Fitting a nanobody to a flatworm SCP domain

A tyrosine on one of the target's loops is a meeting point for several residues of the starting nanobody. The target is an SCP domain-containing protein from Plagiorchiida, and the sequence may represent a single domain of it. All structures and outcomes here are computed, with no experiment behind them.

Target: MQFGLGCITLTLLLVSGLSKITEREKHSLLTLHNQAREKALLGKILGQPAALRMPMMVWDDRLAQKAEIWSNKCTVGHDSKSDRADPRWSWVGQNFAAGGSVELGFNLWFNEHSSYNISTLKCNGVCGHYTQIIWADSTSLGCGVTDCPRSTFLYGKSIVCNYGPG

Starting nanobody: QVKLQESGGGLVQPGGSLRLSCASSVPIINFYILGWYRQAPGKQRELVAGIFPDGIADYADSVKGRFTISRDDAKNTVFLQMNSLTTEDTAVYYCNALLDDGSDSTNYWGQGTQVTVSS

Co-folded model of the target and the binder:
Amino acid sequence: MQFGLGCITLTLLLVSGLSKITEREKHSLLTLHNQAREKALLGKILGQPAALRMPMMVWDDRLAQKAEIWSNKCTVGHDSKSDRADPRWSWVGQNFAAGGSVELGFNLWFNEHSSYNISTLKCNGVCGHYTQIIWADSTSLGCGVTDCPRSTFLYGKSIVCNYGPG
Amino acid sequence: QVKLQESGGGLVQPGGSLRLSCASSVPIINFYILGWYRQAPGKQRELVAGIFPDGIADYADSVKGRFTISRDDAKNTVFLQMNSLTTEDTAVYYCNALLDDGSDSTNYWGQGTQVTVSS
């Protein structure tokens, strides 16, 4: 059962020139975010109190398109605020990771909860990716993923998620 | 203000070793990605190695197995151990730190340290 799939995959690569987020990666990123937010609501994140509210996020194609554009640059860091802006929100947030998979990238962001001191409300290091994931006001998620040359990019994948609002 | 200062460069024979250091004026635990880049004369700056706060590191294919990035959070210093050096490793090496708190990022660069591999 090895025929047909290779032709479809090759056609997509020839049209785009660069890889795009797959349906598997989209499903994984959305599911992981909503699972983390459910844990926050239920008080199941180690060392963190239960959230008063934590609505599920829905996928947003406009956020994803802009995340894909930035991800395709294969640049470490974030795009400008104006590049990812959307008139529906005063602020669009963004998480960036480099990783071998979207799951590893998400874990890098989520595991920042261990650096967050709940008794002082202070971060011992970097926590802004975790706090974006569990930001209760965020309603929309859109991500881009690009396979980048390892000569210019750590771990091979640029993983960018945009949040409305951030 | 953030300042990064490289040291440890110099002249070394092929097959030799050098250890580069990058001292930060602020705690390095506050940076999301710490890394080393290099630029040979007439060439584009290229990524050599990077390390995340949890100590996970990655390398360019050209140096993997020969170079090791590490960090000492207590000393606010990032290191690059360079072994089995060849003339192709001759370049100015730059320390880089990415300040990224989830929505904005700022790259800070050191001034660079010259590494010359020559007999």

Numbering runs sequentially along each chain and follows no antibody scheme. The tyrosine is the target's Tyr155, which lies with Leu154 and Arg150 against the binder's CDR2 loop and nearby framework. CDR1 and CDR3 reach the target's His129, and CDR3 also meets His78. Each trial modifies the template, the best design so far. Substituted residues are always the binder's, and the residues they contact are the target's.

The first trial changes Gly50 to Glu in CDR2 and Asp104 to Leu in CDR3. The glycine grazes the target's Leu154 and Tyr155, while the aspartate forms a salt bridge with Lys81. Predicted binding is sharply reduced, and no reliable complex emerges. A long, charged side chain may fit badly in the glycine's place, though the two effects cannot be separated.

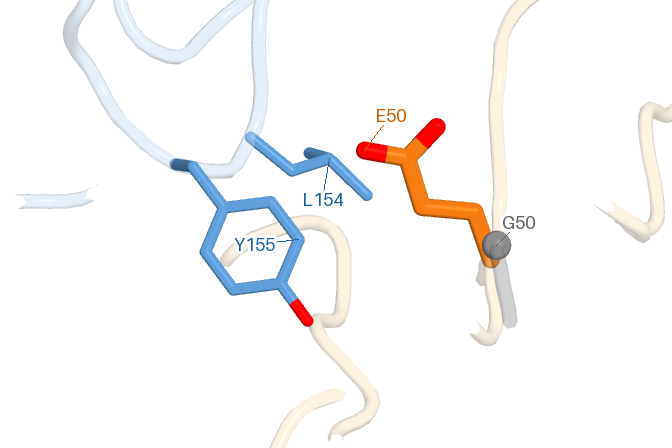
Gly50 to Glu near Leu154 and Tyr155, with the old side chain gray, the new one orange and target residues blue. Each close-up shows one of several predicted models, with close polar atoms joined by dashes; the discussion ignores those that don't recur across predictions.

Trial 2 combines Gly50 to Ile, Asp58 to Glu and Leu98 to Tyr. Asp58, in CDR2, pairs with the target's Arg150, lies against Leu154 and Tyr155, and hydrogen bonds to the Tyr155 backbone. Leu98, in CDR3, rests on Gly77. This variant is a far poorer predicted binder, with no dependable placement. All three side chains grow, so crowding is plausible.

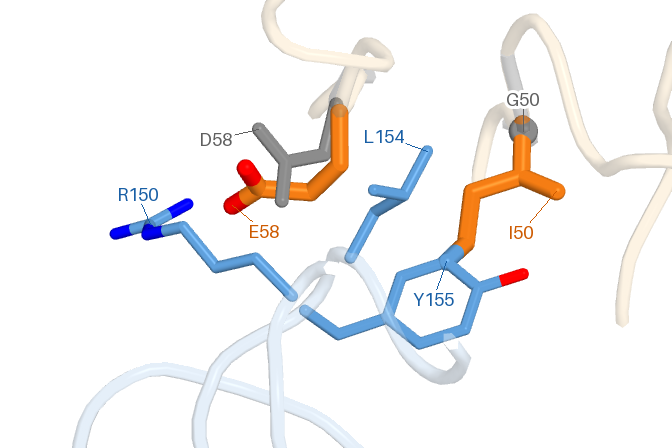
Asp58 to Glu and Gly50 to Ile, with the target's Arg150, Leu154 and Tyr155.

Trial 3 makes two CDR3 substitutions, Asp100 to Gln and Ser105 to Tyr. Asp100 hydrogen bonds to the target's His78 and His129, and Ser105 to the His78 backbone. The pair is predicted to be strongly deleterious, leaving the binding mode unresolved. A carboxylate is a good partner for histidines, and a longer, neutral amide may be a poor replacement. The bulky tyrosine could also be responsible.

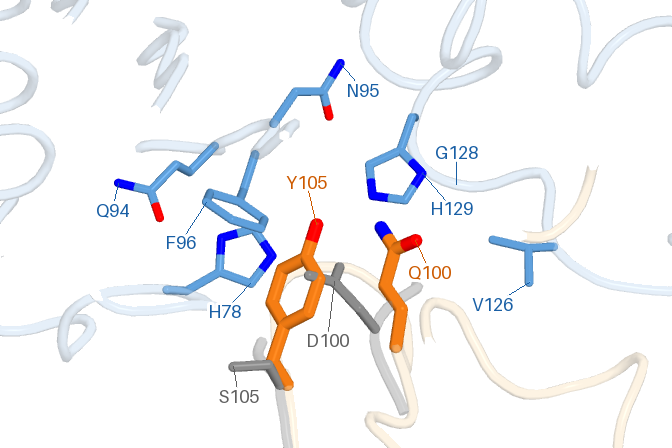
Ser105 to Tyr and Asp100 to Gln, with target residues including His78 and His129.

In trial 4 the substitutions are Phe52 to Tyr, Asp58 to His and Asp100 to Asn. Phe52, in CDR2, lies against the target's Leu108 and Tyr155, and the aspartates serve Arg150 and the two histidines. Predicted binding is greatly reduced, without a trustworthy structure. Asparagine keeps the shape of Asp100 but drops its charge, which may matter, although the other changes cloud that inference.

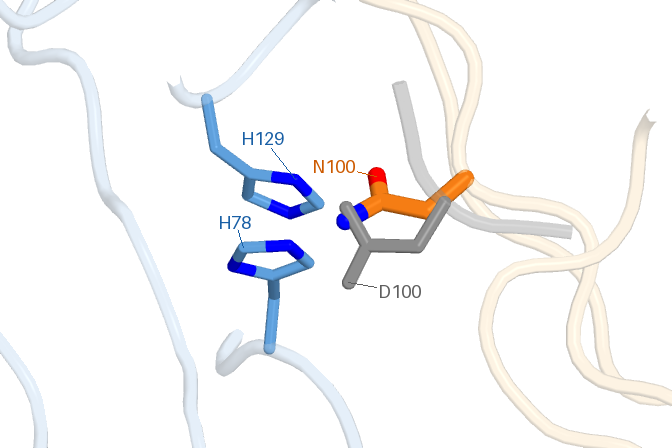
Asp100 to Asn beside the target's His78 and His129.

Trial 5 takes Phe52 to Leu, Pro53 to Leu and Asp100 to Ser. The phenylalanine and aspartate have the contacts just described, and Pro53, in CDR2, only brushes the target's Val126. The result is a much poorer predicted binder that cannot be placed with confidence. Serine may be too short to span both histidines, and CDR2 loses an aromatic ring as well.

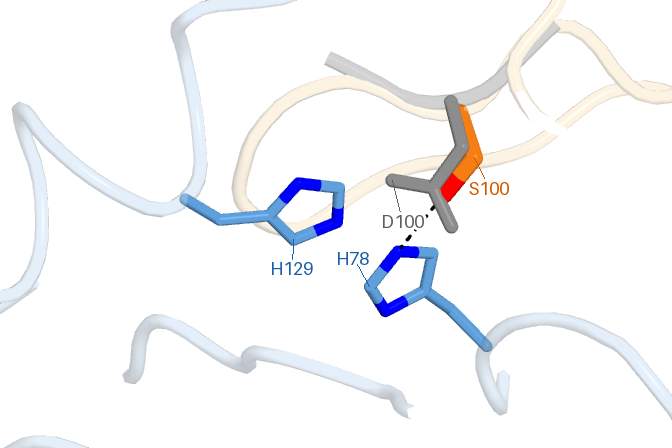
Asp100 to Ser, with the target's His78 and His129.

Trial 6 changes only Tyr32 to Leu, in CDR1. The tyrosine nestles against the target's Phe96, Leu108 and His129, and hydrogen bonds to Trp109 and the Phe96 backbone. This is predicted to be highly deleterious, and no credible complex forms. Here a single substitution is responsible. Branched leucine probably cannot fill a space suited to a flat ring, and it makes no side-chain hydrogen bonds.

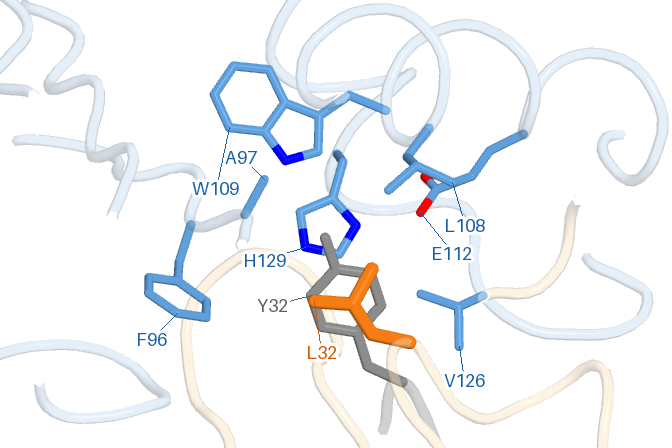
Tyr32 to Leu among target residues including Phe96, Leu108, Trp109 and His129.

Trial 7 pairs Gly50 to Thr with Phe52 to Pro, replacing a faint contact with the target's Leu154 and Tyr155 and a ring that touches Leu108 and Tyr155. Predicted binding is reduced. Thr50 gains a hydrogen bond and packing with Tyr155, but Pro52 reaches only Tyr155, and the binder's Tyr32, Ile56 and Asp58 each lose an interaction. The missing ring probably costs more than threonine adds. The starting design is still the template.

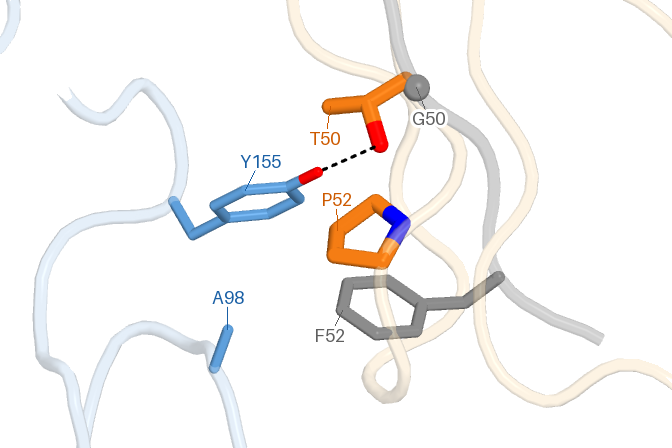
Phe52 to Pro and Gly50 to Thr, with the target's Ala98 and Tyr155.

Trial 8 changes Asp54 to Asn, at a CDR2 position that just grazes the target's Leu108. Predicted binding is improved, and this variant becomes the template. Asn54 is equally peripheral, and the binder's Ile56 loses a backbone hydrogen bond to Tyr155, so the contacts do not account for the gain.

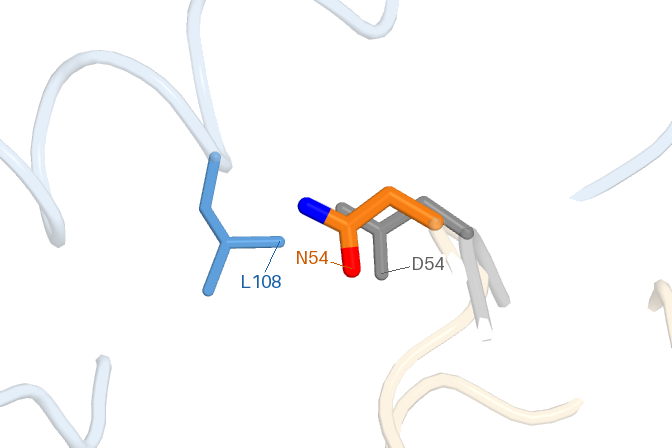
Asp54 to Asn next to the target's Leu108.

Trial 9 combines Asp100 to Ser with Ser105 to Thr. The aspartate bridges the target's His78 and His129, and the serine bonds to the His78 backbone. The pair gives a far poorer predicted binder, with no settled orientation. Losing the carboxylate is again a candidate cause, but threonine's extra methyl group may contribute.

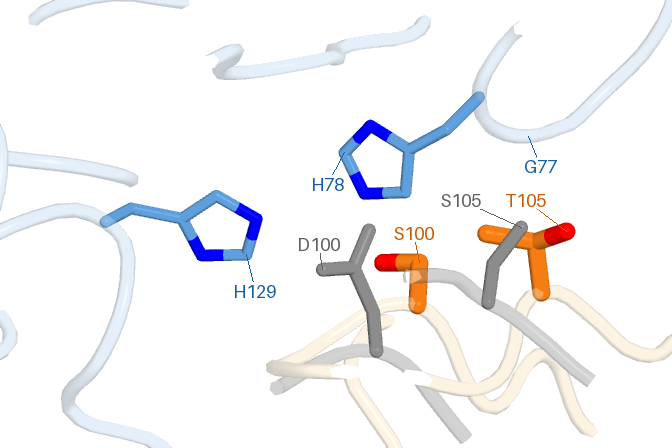
Asp100 to Ser and Ser105 to Thr, with the target's Gly77, His78 and His129.

Trial 10 joins Phe52 to Tyr with Asp104 to Leu. In this template Phe52 touches the target's Ala98, Leu108 and Tyr155, and Asp104 pairs with Lys81. The combination is predicted to be beneficial and is carried forward. Tyr52 keeps Leu108 and Tyr155 while hydrogen bonding to the Ala98 backbone, and Leu104 trades the salt bridge for packing on Trp91. Either could help. Their tolerance here shifts suspicion in trials 1 and 4 toward the accompanying substitutions.

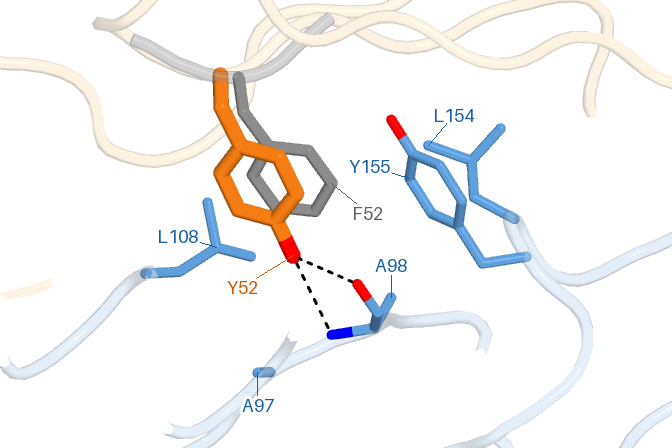
Phe52 to Tyr, with target residues including Ala98, Leu108 and Tyr155.

Trial 11 makes Ala57 to Leu, Asp100 to Thr and Leu104 to Pro. Ala57, in CDR2, scarcely meets the target's Tyr155, Asp100 holds the histidines, and Leu104 leans on Trp91. Predicted binding is severely reduced, and the modelled complex is unreliable. Proline may distort CDR3, but every variant lacking Asp100 has fared this way, which suggests that the aspartate is an anchor.

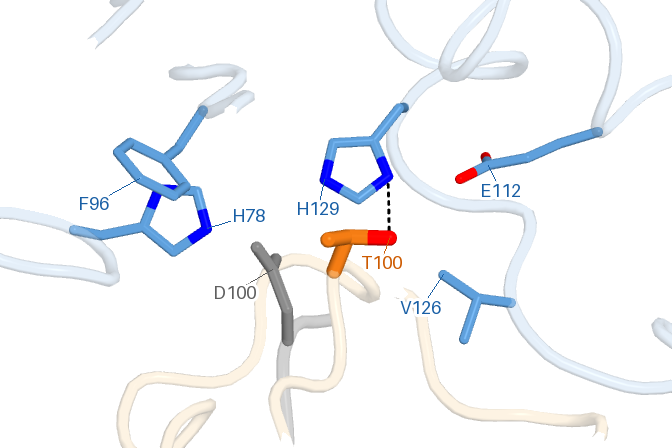
Asp100 to Thr, with target residues including His78 and His129.

Trial 12 returns Asn54 to Asp, beside the target's Leu108, which the asparagine hardly touches. Predicted binding is essentially unchanged, and the template keeps Asn54. Aspartate makes the same marginal contact. The advantage seen in trial 8 therefore seems context dependent, and is weak evidence for a chemical preference.

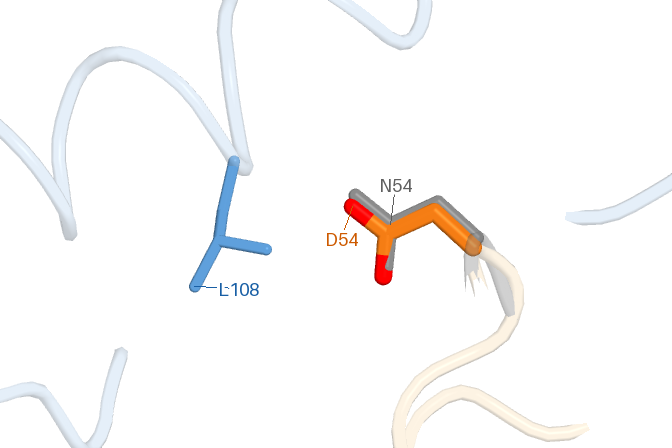
Asn54 to Asp next to the target's Leu108.

Trial 13 changes Leu98 to His and Ser105 to Thr. The leucine sits on the target's Gly77, and the serine touches His78 and bonds to its backbone. Together they are predicted to be strongly deleterious. His98 contacts Val76 instead, Thr105 keeps the hydrogen bond but lies against Gly77, and the binder's Leu104 leaves Trp91. Two bulkier residues against one target loop may displace CDR3, though these modest shifts hardly explain so large a loss.

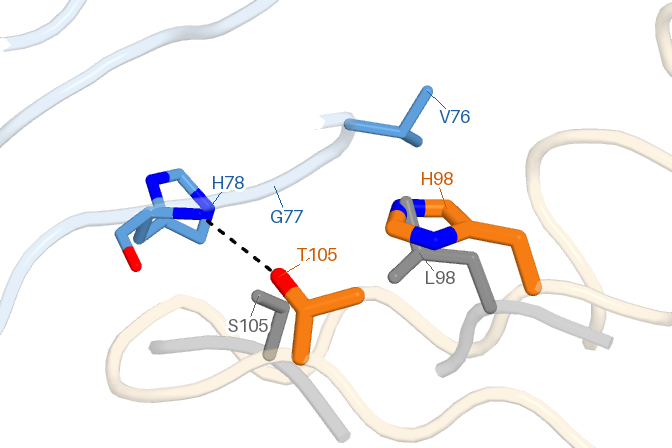
Ser105 to Thr and Leu98 to His, with the target's Val76, Gly77 and His78.

Trial 14 changes Leu104 to Glu, replacing the side chain that rests on the target's Trp91. The substitution is predicted to be neutral, and Leu104 stays. Glutamate only skims His78 and Lys81. The leucine's packing thus appears dispensable, hinting that Tyr52 mattered more in trial 10.

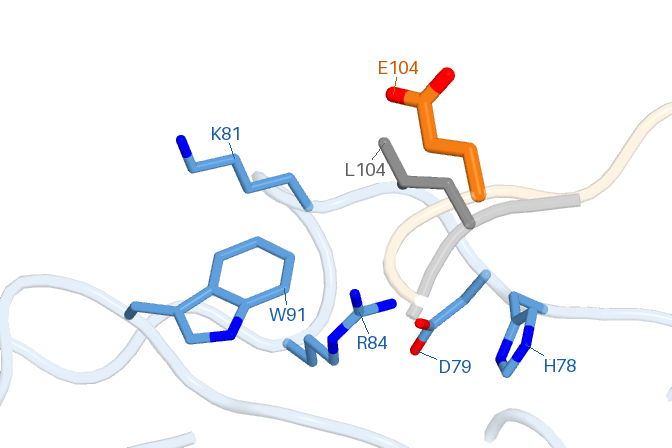
Leu104 to Glu, with target residues including His78, Lys81 and Trp91.

Trial 15 combines Tyr32 to Phe with Pro53 to His. Tyr32 contacts the target's Phe96 and His129 and hydrogen bonds to Trp109 and the Phe96 backbone, while Pro53 is barely within reach of Val126. This is a better predicted binder and the new template. Phe32 gives up the hydrogen bonds but stays against His129. His53 meets Leu108, Glu112 and Val126 and hydrogen bonds to Glu112, and the binder's Leu98 and Asn107 gain contacts with Val76. Histidine plausibly suits this mixed hydrophobic and acidic patch, though its effect is not isolated. Read alongside trial 6, the result suggests that the ring at position 32 matters more than the hydroxyl.

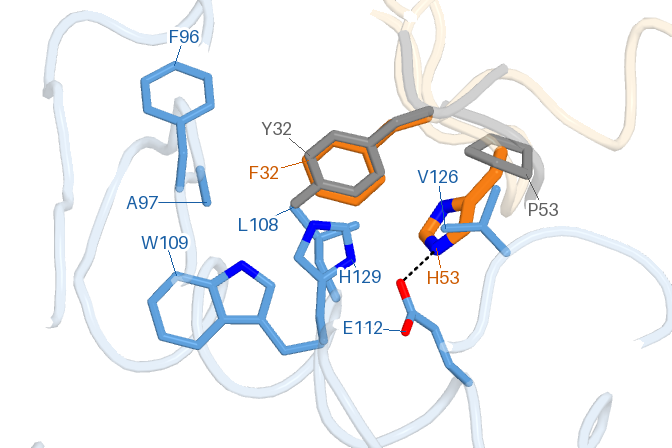
Tyr32 to Phe and Pro53 to His, with target residues including Phe96, Leu108, Glu112 and His129.

Trial 16 makes Asp58 to Tyr and Ser103 to Gly. Asp58 has its salt bridge to the target's Arg150 and its contacts with Leu154 and Tyr155. Ser103, in CDR3, touches Trp91 and Gly93 and hydrogen bonds to Arg84 and Gln94. Predicted binding is about unchanged, so the template stands. Tyr58 covers Gly99, Leu154 and Tyr155, and the binder's Leu47 reaches Tyr155. Gly103 retains only the backbone bond to Arg84, and contacts with Val76 and Gly77 disappear. Added packing may offset these losses and that of the salt bridge.

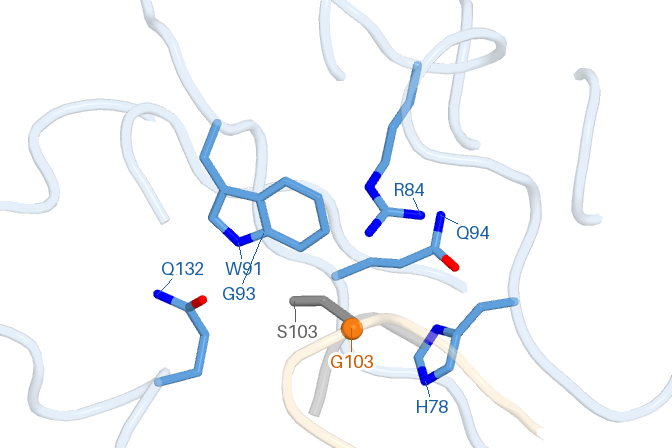
Ser103 to Gly, with target residues including Arg84, Trp91, Gly93 and Gln94.

Trial 17 applies Ser103 to Gly alone, removing the side chain beside the target's Trp91, Gly93 and Gln94. It is predicted to be neutral and is not kept. The backbone bond to Arg84 survives, and the lost contacts seem to contribute little. By inference, Tyr58 was also roughly neutral in trial 16.

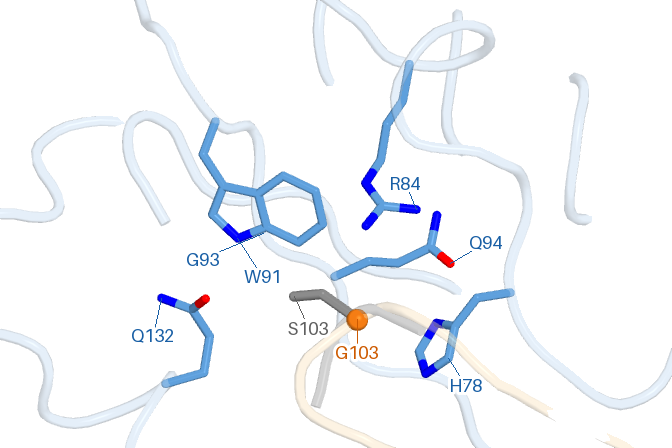
Ser103 to Gly on its own, near the target's Arg84, Trp91 and Gln94.

Trial 18 brings together Tyr52 to Phe, Asp58 to Tyr and Leu98 to His. Tyr52 bonds to the target's Ala98 backbone and touches Leu108 and Tyr155, Asp58 pairs with Arg150, and Leu98 lies on Val76 and Gly77. Predicted binding is improved, and all three are adopted. Phe52 keeps Leu108 and Tyr155, Tyr58 lies on Leu154 and Tyr155, and His98 rests on Val76. Elsewhere in the binder, Ile33 gains Val76, Leu47 gains Tyr155, and His53 bonds to the Leu108 backbone. The binder's Lys64 no longer sits near the like-charged Arg150, while Leu104 and Ser105 each lose an interaction. Better packing and less repulsion are plausible causes, but no one substitution can take the credit. The tolerance of His98 here makes Thr105 the likelier problem in trial 13.

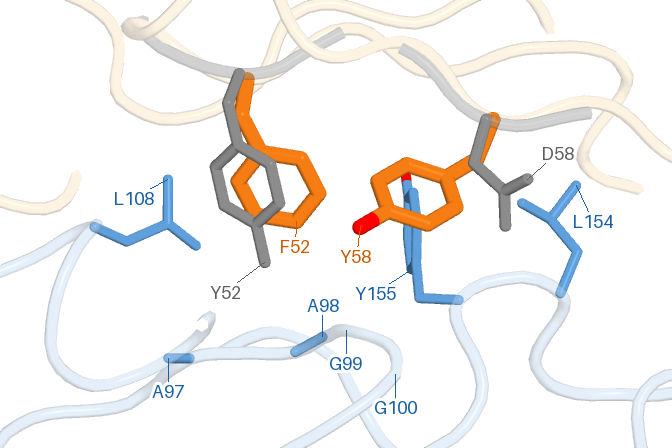
Asp58 to Tyr and Tyr52 to Phe, with target residues including Ala98, Leu108, Leu154 and Tyr155.

This design is the best overall, a far better predicted binder than the start, with a confidently modelled interface. It carries Phe32, His53, Asn54, Tyr58, His98 and Leu104, with position 52 back at its original phenylalanine.

Final nanobody: QVKLQESGGGLVQPGGSLRLSCASSVPIINFFILGWYRQAPGKQRELVAGIFHNGIAYYADSVKGRFTISRDDAKNTVFLQMNSLTTEDTAVYYCNAHLDDGSLSTNYWGQGTQVTVSS

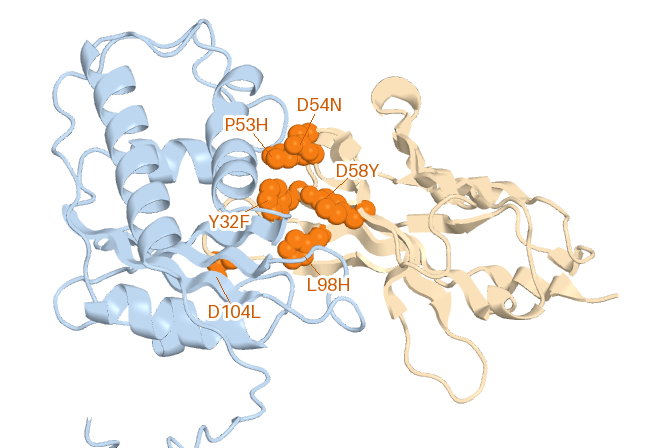
The whole final complex, with the target pale blue, the binder pale orange and side chains that differ from the start as orange spheres.

Against this target, the predictions favor aromatic rings at binder position 32, facing Phe96 and His129, and at position 52, facing Leu108 and Tyr155. They favor keeping Asp100 between the target's His78 and His129, although it was never replaced alone. The best combination also puts histidine at 53 against the target's Glu112, tyrosine at 58 over Leu154 and Tyr155, and histidine at 98 on Val76, while the framework's Asp61 pairs with Arg150. Binder positions 54, 103 and 104 look more forgiving. The changes to avoid are those that remove the rings at 32 or 52 or the aspartate at 100 and, on evidence from combined substitutions, those that enlarge Gly50 or Ser105.